Scientist: The target is 4-carboxymuconolactone decarboxylase from Streptomycetaceae: MHTFGDSWTRTALSTHDRSLVSVAIAATLGAFEPLRGQLRIALNNGVTRDEIVDLFIHLAAYAGAARAFETYQVALSVFAENTSSNPVESA

The starting nanobody, numbered sequentially along its chain, is: QVQLVESGGGLVQAGGSLRLSCAASGSISIYDAMGWYRQAPGKQRELVATILGEDNTYYADSVKGRFTISRDNAKNTVYLQMNSLKPEDTAVYYCRHQGYYSSRVFDYWGQGTQVTVSS

Modelled complex:
């Protein structure tokens, strides 16, 4: 018999999935500085920028378009942080 | 580079209607945030309407019920239908197209179109 209760760590949510959930919570609450932190953690944990964009499209349908729009702009600003130049193109 | 060209502005009497168009030189998608902003003389540019995803729209309180944003991805065009226009809607209207694609963040503005509503 195995004694797995002494030193196990299990979760049904992967680190990737937890990161997506944390971003969604911060975005829905409108907590912009915590959201920036959660976005950086998510990217560091291997969540892709495409996945985060898709998250915000989903969020717009369920948490309201205004909040999703505001926080999507925060996400775009975080995506731009890891470049050595002006990565945003503007007309 | 994507260019945005607004059209459809002009002079209209109060109570009238105008339809603004914003034609993009590149593809638009449901993953992009598209919006209309306006700036009256001496005021800050303000959000008028946004569309994100297929049909998730948001409107400023001052235009809700009178303005409708929509898009036609096949034509790479975003529209703003403006009904029941009021003098306080007088402004330069700007289209904005922002998002993330192919490892790049982008944020494009059109050059603006004047809307003047006479009393």
């Amino acid at each position: 018999m195995h004694t797995f209760g002494d030193s196990w760590t299990r979760t049904a949510l992967s680190t990737h999935d937890r990161s997506l959930v944390s971003v969604a919570i911060a975005a829905t609450l409108g907590a912009f500085e915590p959201l920036r932190g959660q976005l950086r953690i998510a990217l560091n944990n291997g969540v892709t920028r495409d996945e985060i964009v898709d998250l915000f499209i989903h969020l717009a349908a369920y948490a309201g378009a205004a909040r999703a729009f505001e926080t999507y702009q925060v996400a775009l600003s975080v995506f731009a942080e890891n470049t050595s130049s002006n990565p945003v193109e503007s007309a | 580079q994507v260019q945005l060209v607004e059209s459809g502005g002009g002079l209209v009497q109060a109570g009238g209607s105008l339809r603004l168009s914003c034609a993009a030189s590149g593809s638009i998608s449901i993953y992009d945030a598209m919006g209309w902003y306006r700036q009256a003389p001496g005021k800050q540019r303000e959000l008028v309407a946004t569309i994100l995803g297929e049909d998730n729209t948001y409107y400023a309180d001052s235009v809700k019920g009178r303005f409708t944003i929509s898009r036609d991805n096949a034509k790479n065009t975003v529209y703003l239908q403006m009904n029941s226009l009021k003098p306080e809607d007088t402004a330069v209207y700007y289209c904005r197209h922002q998002g993330y694609y192919s490892s790049r963040v982008f944020d494009y503005w059109g050059q603006g179109t004047q809307v003047t509503v006479s009393s």

Where does it sit?

Colleague: On a mostly helical surface including target V53, I57, F69, Y72 and F79, bordered by charged R49, D50 and D54. Every structure and outcome here is computed, and none is measured.

Scientist: What does the nanobody mutation Y58L do?

Colleague: It comes out level in the prediction. This CDR2 residue trades target A65 for F69 and keeps A66, apparently an even exchange of nonpolar contacts. The parent sequence, our best so far, stays.

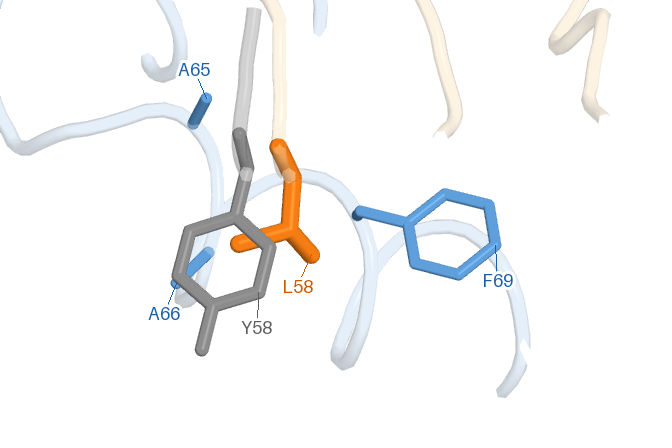
Y58L beside target A65, A66 and F69, with the old side chain gray, the new one orange and target residues blue. Only one of the repeated predictions is pictured each time, with dashes for its possible hydrogen bonds; some don't hold up in repeat predictions, and the text doesn't count them.

Scientist: And N56P/Y100W?

Colleague: That is computed to be strongly unfavorable. In the parent, N56 meets target A60, and CDR3's Y100 lies against target R49, V53 and F79. The candidate cannot be placed reliably, so its contacts are unknown.

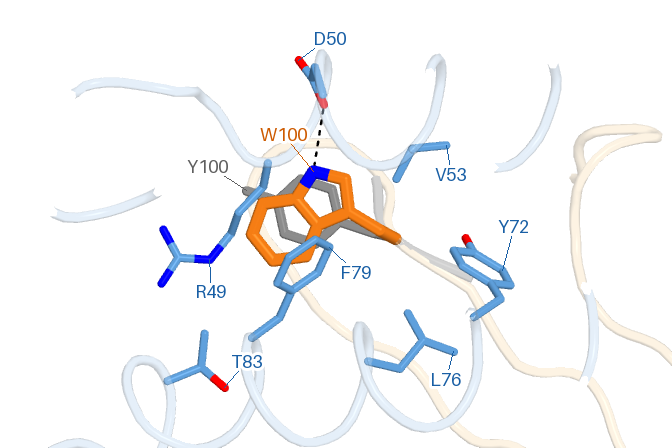
Y100W among target R49, V53 and F79.

Scientist: What about Y100F/V105F/D107E in CDR3?

Colleague: It falls far behind in the prediction, with no dependable placement. It removes Y100's hydroxyl, enlarges V105 beside target F79 and V88, and lengthens D107, whose backbone bonds to target E89. No single mutation can be blamed.

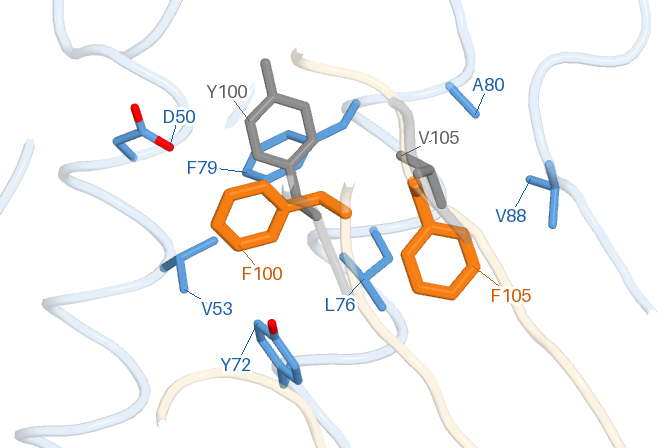
Y100F/V105F overlaid on the parent pose, near target V53, F79 and V88.

Scientist: How does I30V/Y31I/Q98W fare?

Colleague: It is computed to be very unfavorable, and its position is uncertain. In the parent, I30 grazes target I57, Y31 covers V53 and I57, and Q98 hydrogen-bonds to Q73. Tryptophan may fit that polar spot poorly, but the effects are inseparable.

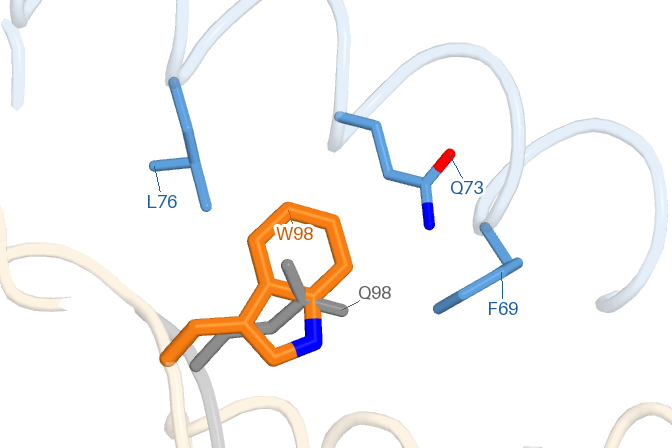
Q98W near target F69, Q73 and L76.

Scientist: And R104S?

Colleague: The prediction puts it far ahead, making it the parent sequence. CDR3 gives up a salt bridge to target E89, and serine only brushes target R49. The nanobody shifts, however: Y31 reaches target D50 and D54, and A33 gains a backbone hydrogen bond to target Y72. Removing the long arginine may allow a better seating.

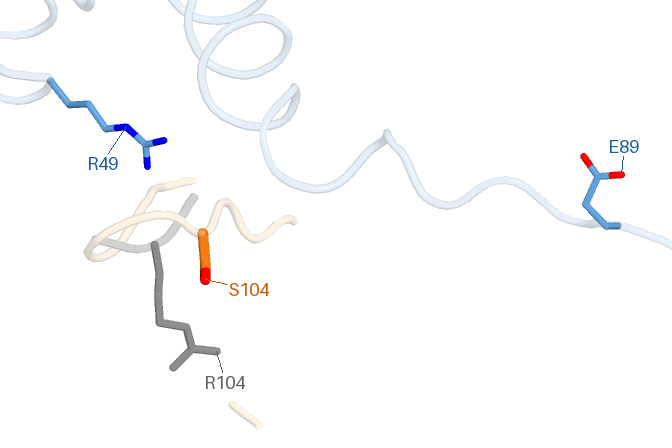
R104S with target R49 and E89.

Scientist: What happens with L52F/N56M/G99F?

Colleague: It comes out well behind in the prediction. In CDR2, F52 trades target I57 for A68 and F69, while M56 trades A65 for F56 and I57. F99 finds no lasting partner. The nanobody moves and A33 loses its backbone bond, perhaps because of the combined bulk.

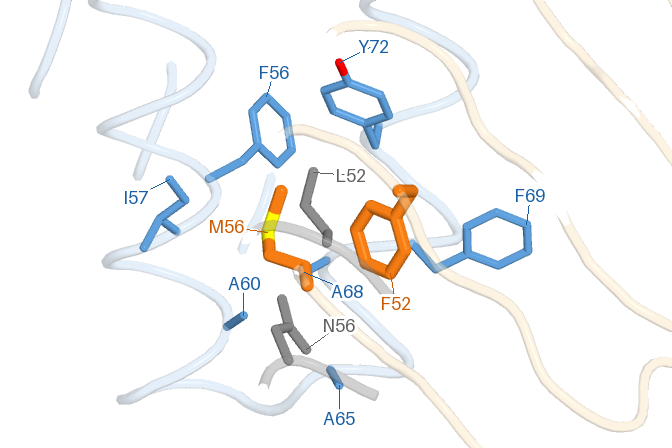
L52F/N56M near target I57, A60, F69 and Y72.

Scientist: And D32L/Y100W?

Colleague: The computed effect is strongly unfavorable. Position 32 only skims target Y72 either way. Tryptophan loses Y100's hydrogen bond to target D50 and its contact with L76, and S102's backbone lets go of target R49. That suggests a poorer fit at 100, though D32L may contribute.

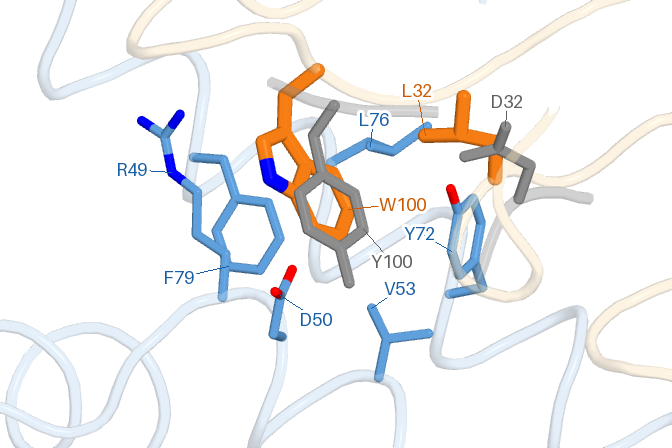
D32L/Y100W near target D50, Y72 and L76.

Scientist: What of T50A/Y100D/S102P?

Colleague: This candidate lands far behind in the prediction. Alanine still meets target F69, but aspartate abandons tyrosine's partners for target A80, and the pose changes. Proline, which lacks a backbone NH, loses S102's bond to target R49. Both CDR3 losses plausibly matter.

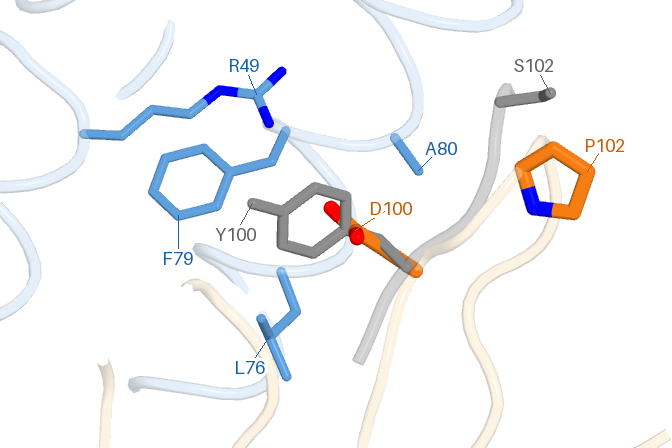
Y100D/S102P near target R49, F79 and A80, with the parent overlaid on the new pose.

Scientist: How about Y58I?

Colleague: It is computed to be unfavorable. Isoleucine keeps target A65 and gains F69 but loses A66. Tyrosine and leucine both reach A66, so that contact may matter, although leucine was tested on an earlier parent.

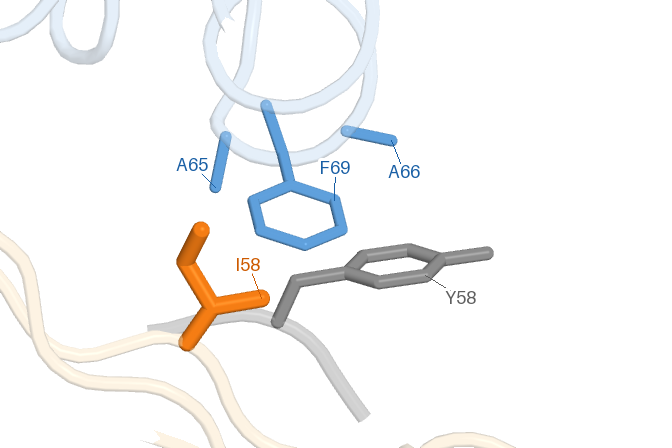
Y58I beside target A65, A66 and F69.

Scientist: And S103G?

Colleague: By the prediction, it comes out far behind. Serine's faint contacts with target R49 and T83 vanish, which hardly explains so much. Y31 also loses target D50 and D54, and A33 its backbone bond, so a more flexible CDR3 may unsettle the wider interface.

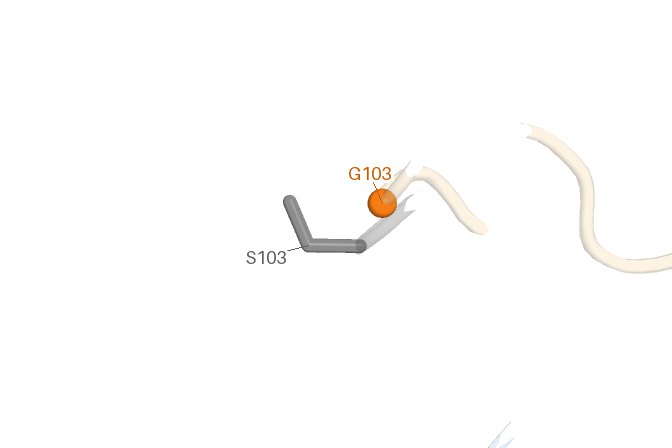
S103G, with the parent overlaid on the new pose.

Scientist: What does Y100M do?

Colleague: It is computed to be highly unfavorable. Methionine retains target R49, V53 and F79 but loses L76 and the hydrogen bond to D50. The backbone bonds from A33 and Q98 to target Y72 also go. This single mutation suggests that a nonpolar chain cannot replace tyrosine's ring and hydroxyl.

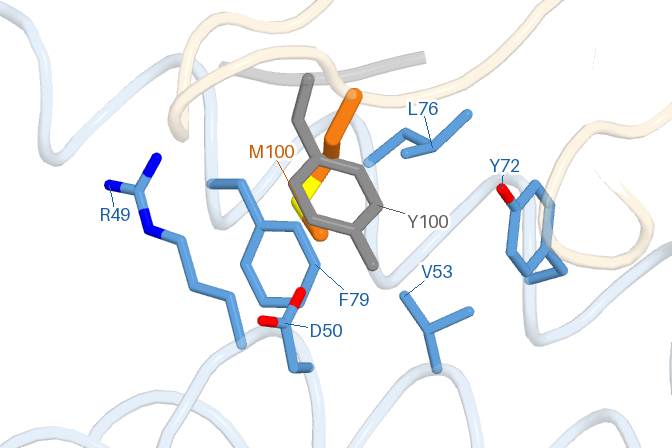
Y100M among target D50, V53, L76 and F79.

Scientist: And R96N/Y100D?

Colleague: It ends up far behind in the prediction, without a trustworthy pose. R96 has no consistent target partner in the parent. Aspartate removes Y100's ring and could repel target D50, though R96N might also disturb the loop.

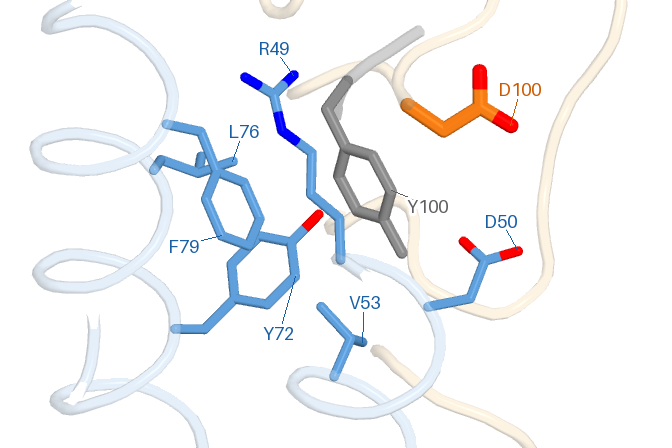
Y100D overlaid on the parent pose, near target R49, D50 and F79.

Scientist: What about Y31R/Y58L?

Colleague: The pair is computed to be favorable and becomes the parent sequence. CDR1's arginine loses target I57 but forms salt bridges with D50 and D54, keeping the backbone bond to Y72. L58 again swaps target A65 for F69. Since Y58L was neutral on the starting design, charge pairing is the likelier source of the gain.

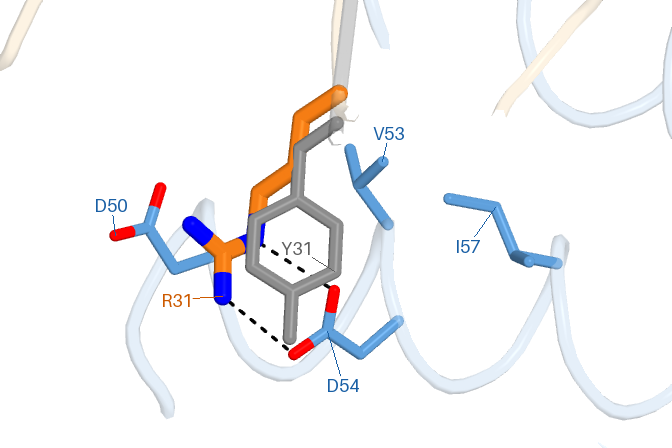
Y31R with target D50, V53, D54 and I57.

Scientist: How does Y100V/Y101W/S103G do?

Colleague: The prediction leaves it far behind. Of tyrosine's partners, the short valine keeps only target F79. W101 loses a backbone bond to target R49, while G103 gains one, which apparently cannot compensate.

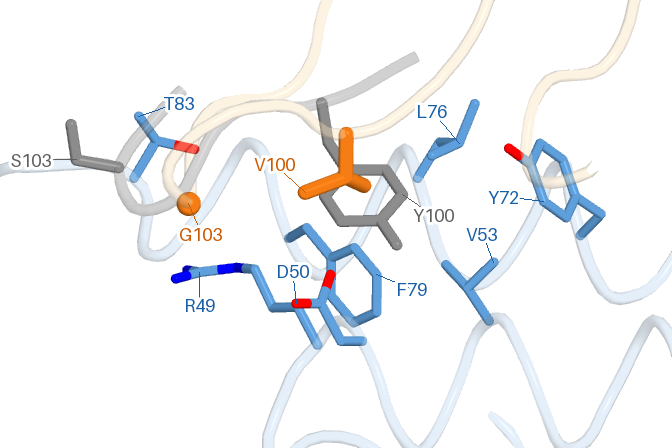
Y100V/S103G near target R49, D50 and F79.

Scientist: And Y100R/S102D?

Colleague: That is computed to be deeply unfavorable, with no credible placement. Charges replace Y100, which spans target V53, L76 and F79, and S102, which just reaches target R49. Losing the ring may contribute, but no new contacts can be read.

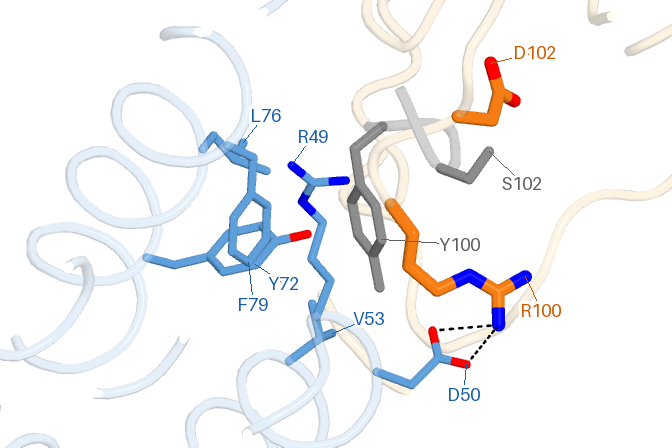
Y100R/S102D near target R49, D50 and F79.

Scientist: What does A33V change?

Colleague: Its computed effect is about neutral, so the parent stays. This CDR1 valine adds target F69 to Y72, but hydrogen bonds from N56 to target I57 and Q98 to target Y72 disappear, possibly cancelling the gain.

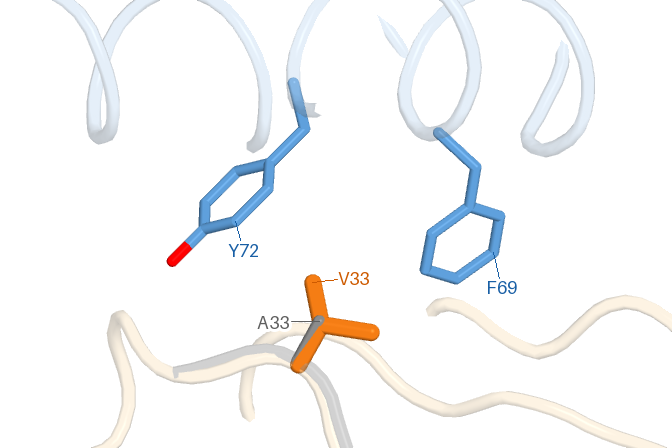
A33V beside target F69 and Y72.

Scientist: And A33V/N56V/S104E?

Colleague: It comes out ahead in the prediction and is carried forward. V33 again reaches target F69. V56 exchanges a hydrogen bond to target I57's backbone for nonpolar contacts with I57, A65 and F69, keeping A60. E104 leaves target R49 for N86, while S102 regains its bond to R49. Valine seems suited to that hydrophobic patch, but N56V and S104E are never separated, and A33V could help in their company.

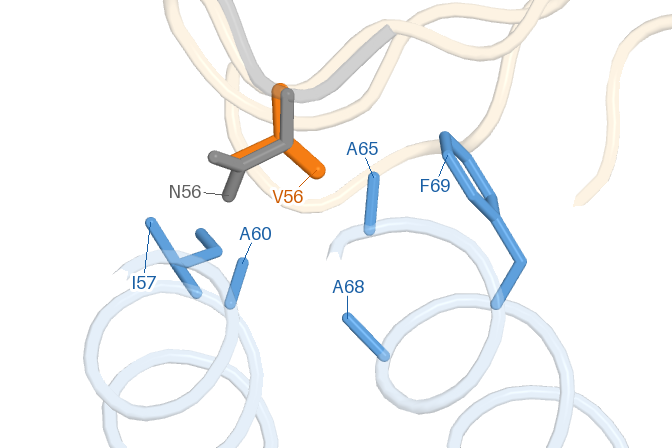
N56V among target I57, A60, A65 and F69.

Scientist: Which design is best overall?

Colleague: That one, carrying Y31R/A33V/N56V/Y58L/R104E relative to the start. It comes out far ahead of the starting design in the prediction, with a confidently modelled interface: QVQLVESGGGLVQAGGSLRLSCAASGSISIRDVMGWYRQAPGKQRELVATILGEDVTLYADSVKGRFTISRDNAKNTVYLQMNSLKPEDTAVYYCRHQGYYSSEVFDYWGQGTQVTVSS

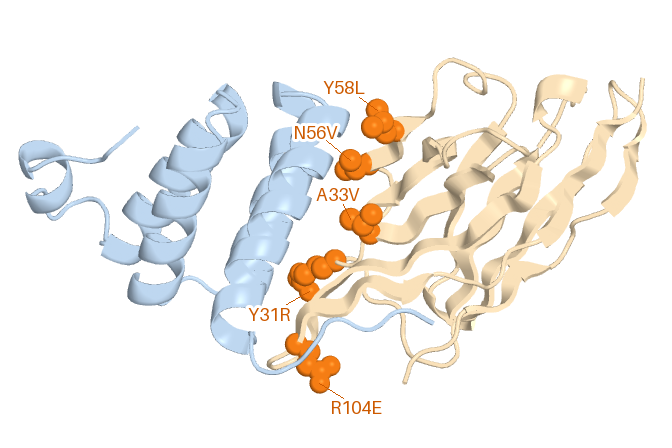
The final complex, with the target pale blue, the nanobody pale orange and side chains that differ from the start as orange spheres.

Scientist: So what does this target want from a binder?

Colleague: The predictions favor tyrosine at nanobody position 100, its ring against target V53, L76 and F79 and its hydroxyl toward D50. Every candidate replacing it falls far behind, though only methionine is tested alone. They also favor arginine at 31, facing target D50 and D54, and moderately sized aliphatic residues at 33, 52, 56 and 58 around target F69. Nanobody Q98 supplies a polar partner for target Q73, and V105 a small nonpolar one for L76 and F79.

They disfavor isoleucine at 58, glycine at 103 and added bulk at 52, 56 and 99 together. Arginine at 104 also looks best avoided, despite its salt bridge: a contact seems to help only if the rest of the nanobody can sit well around it.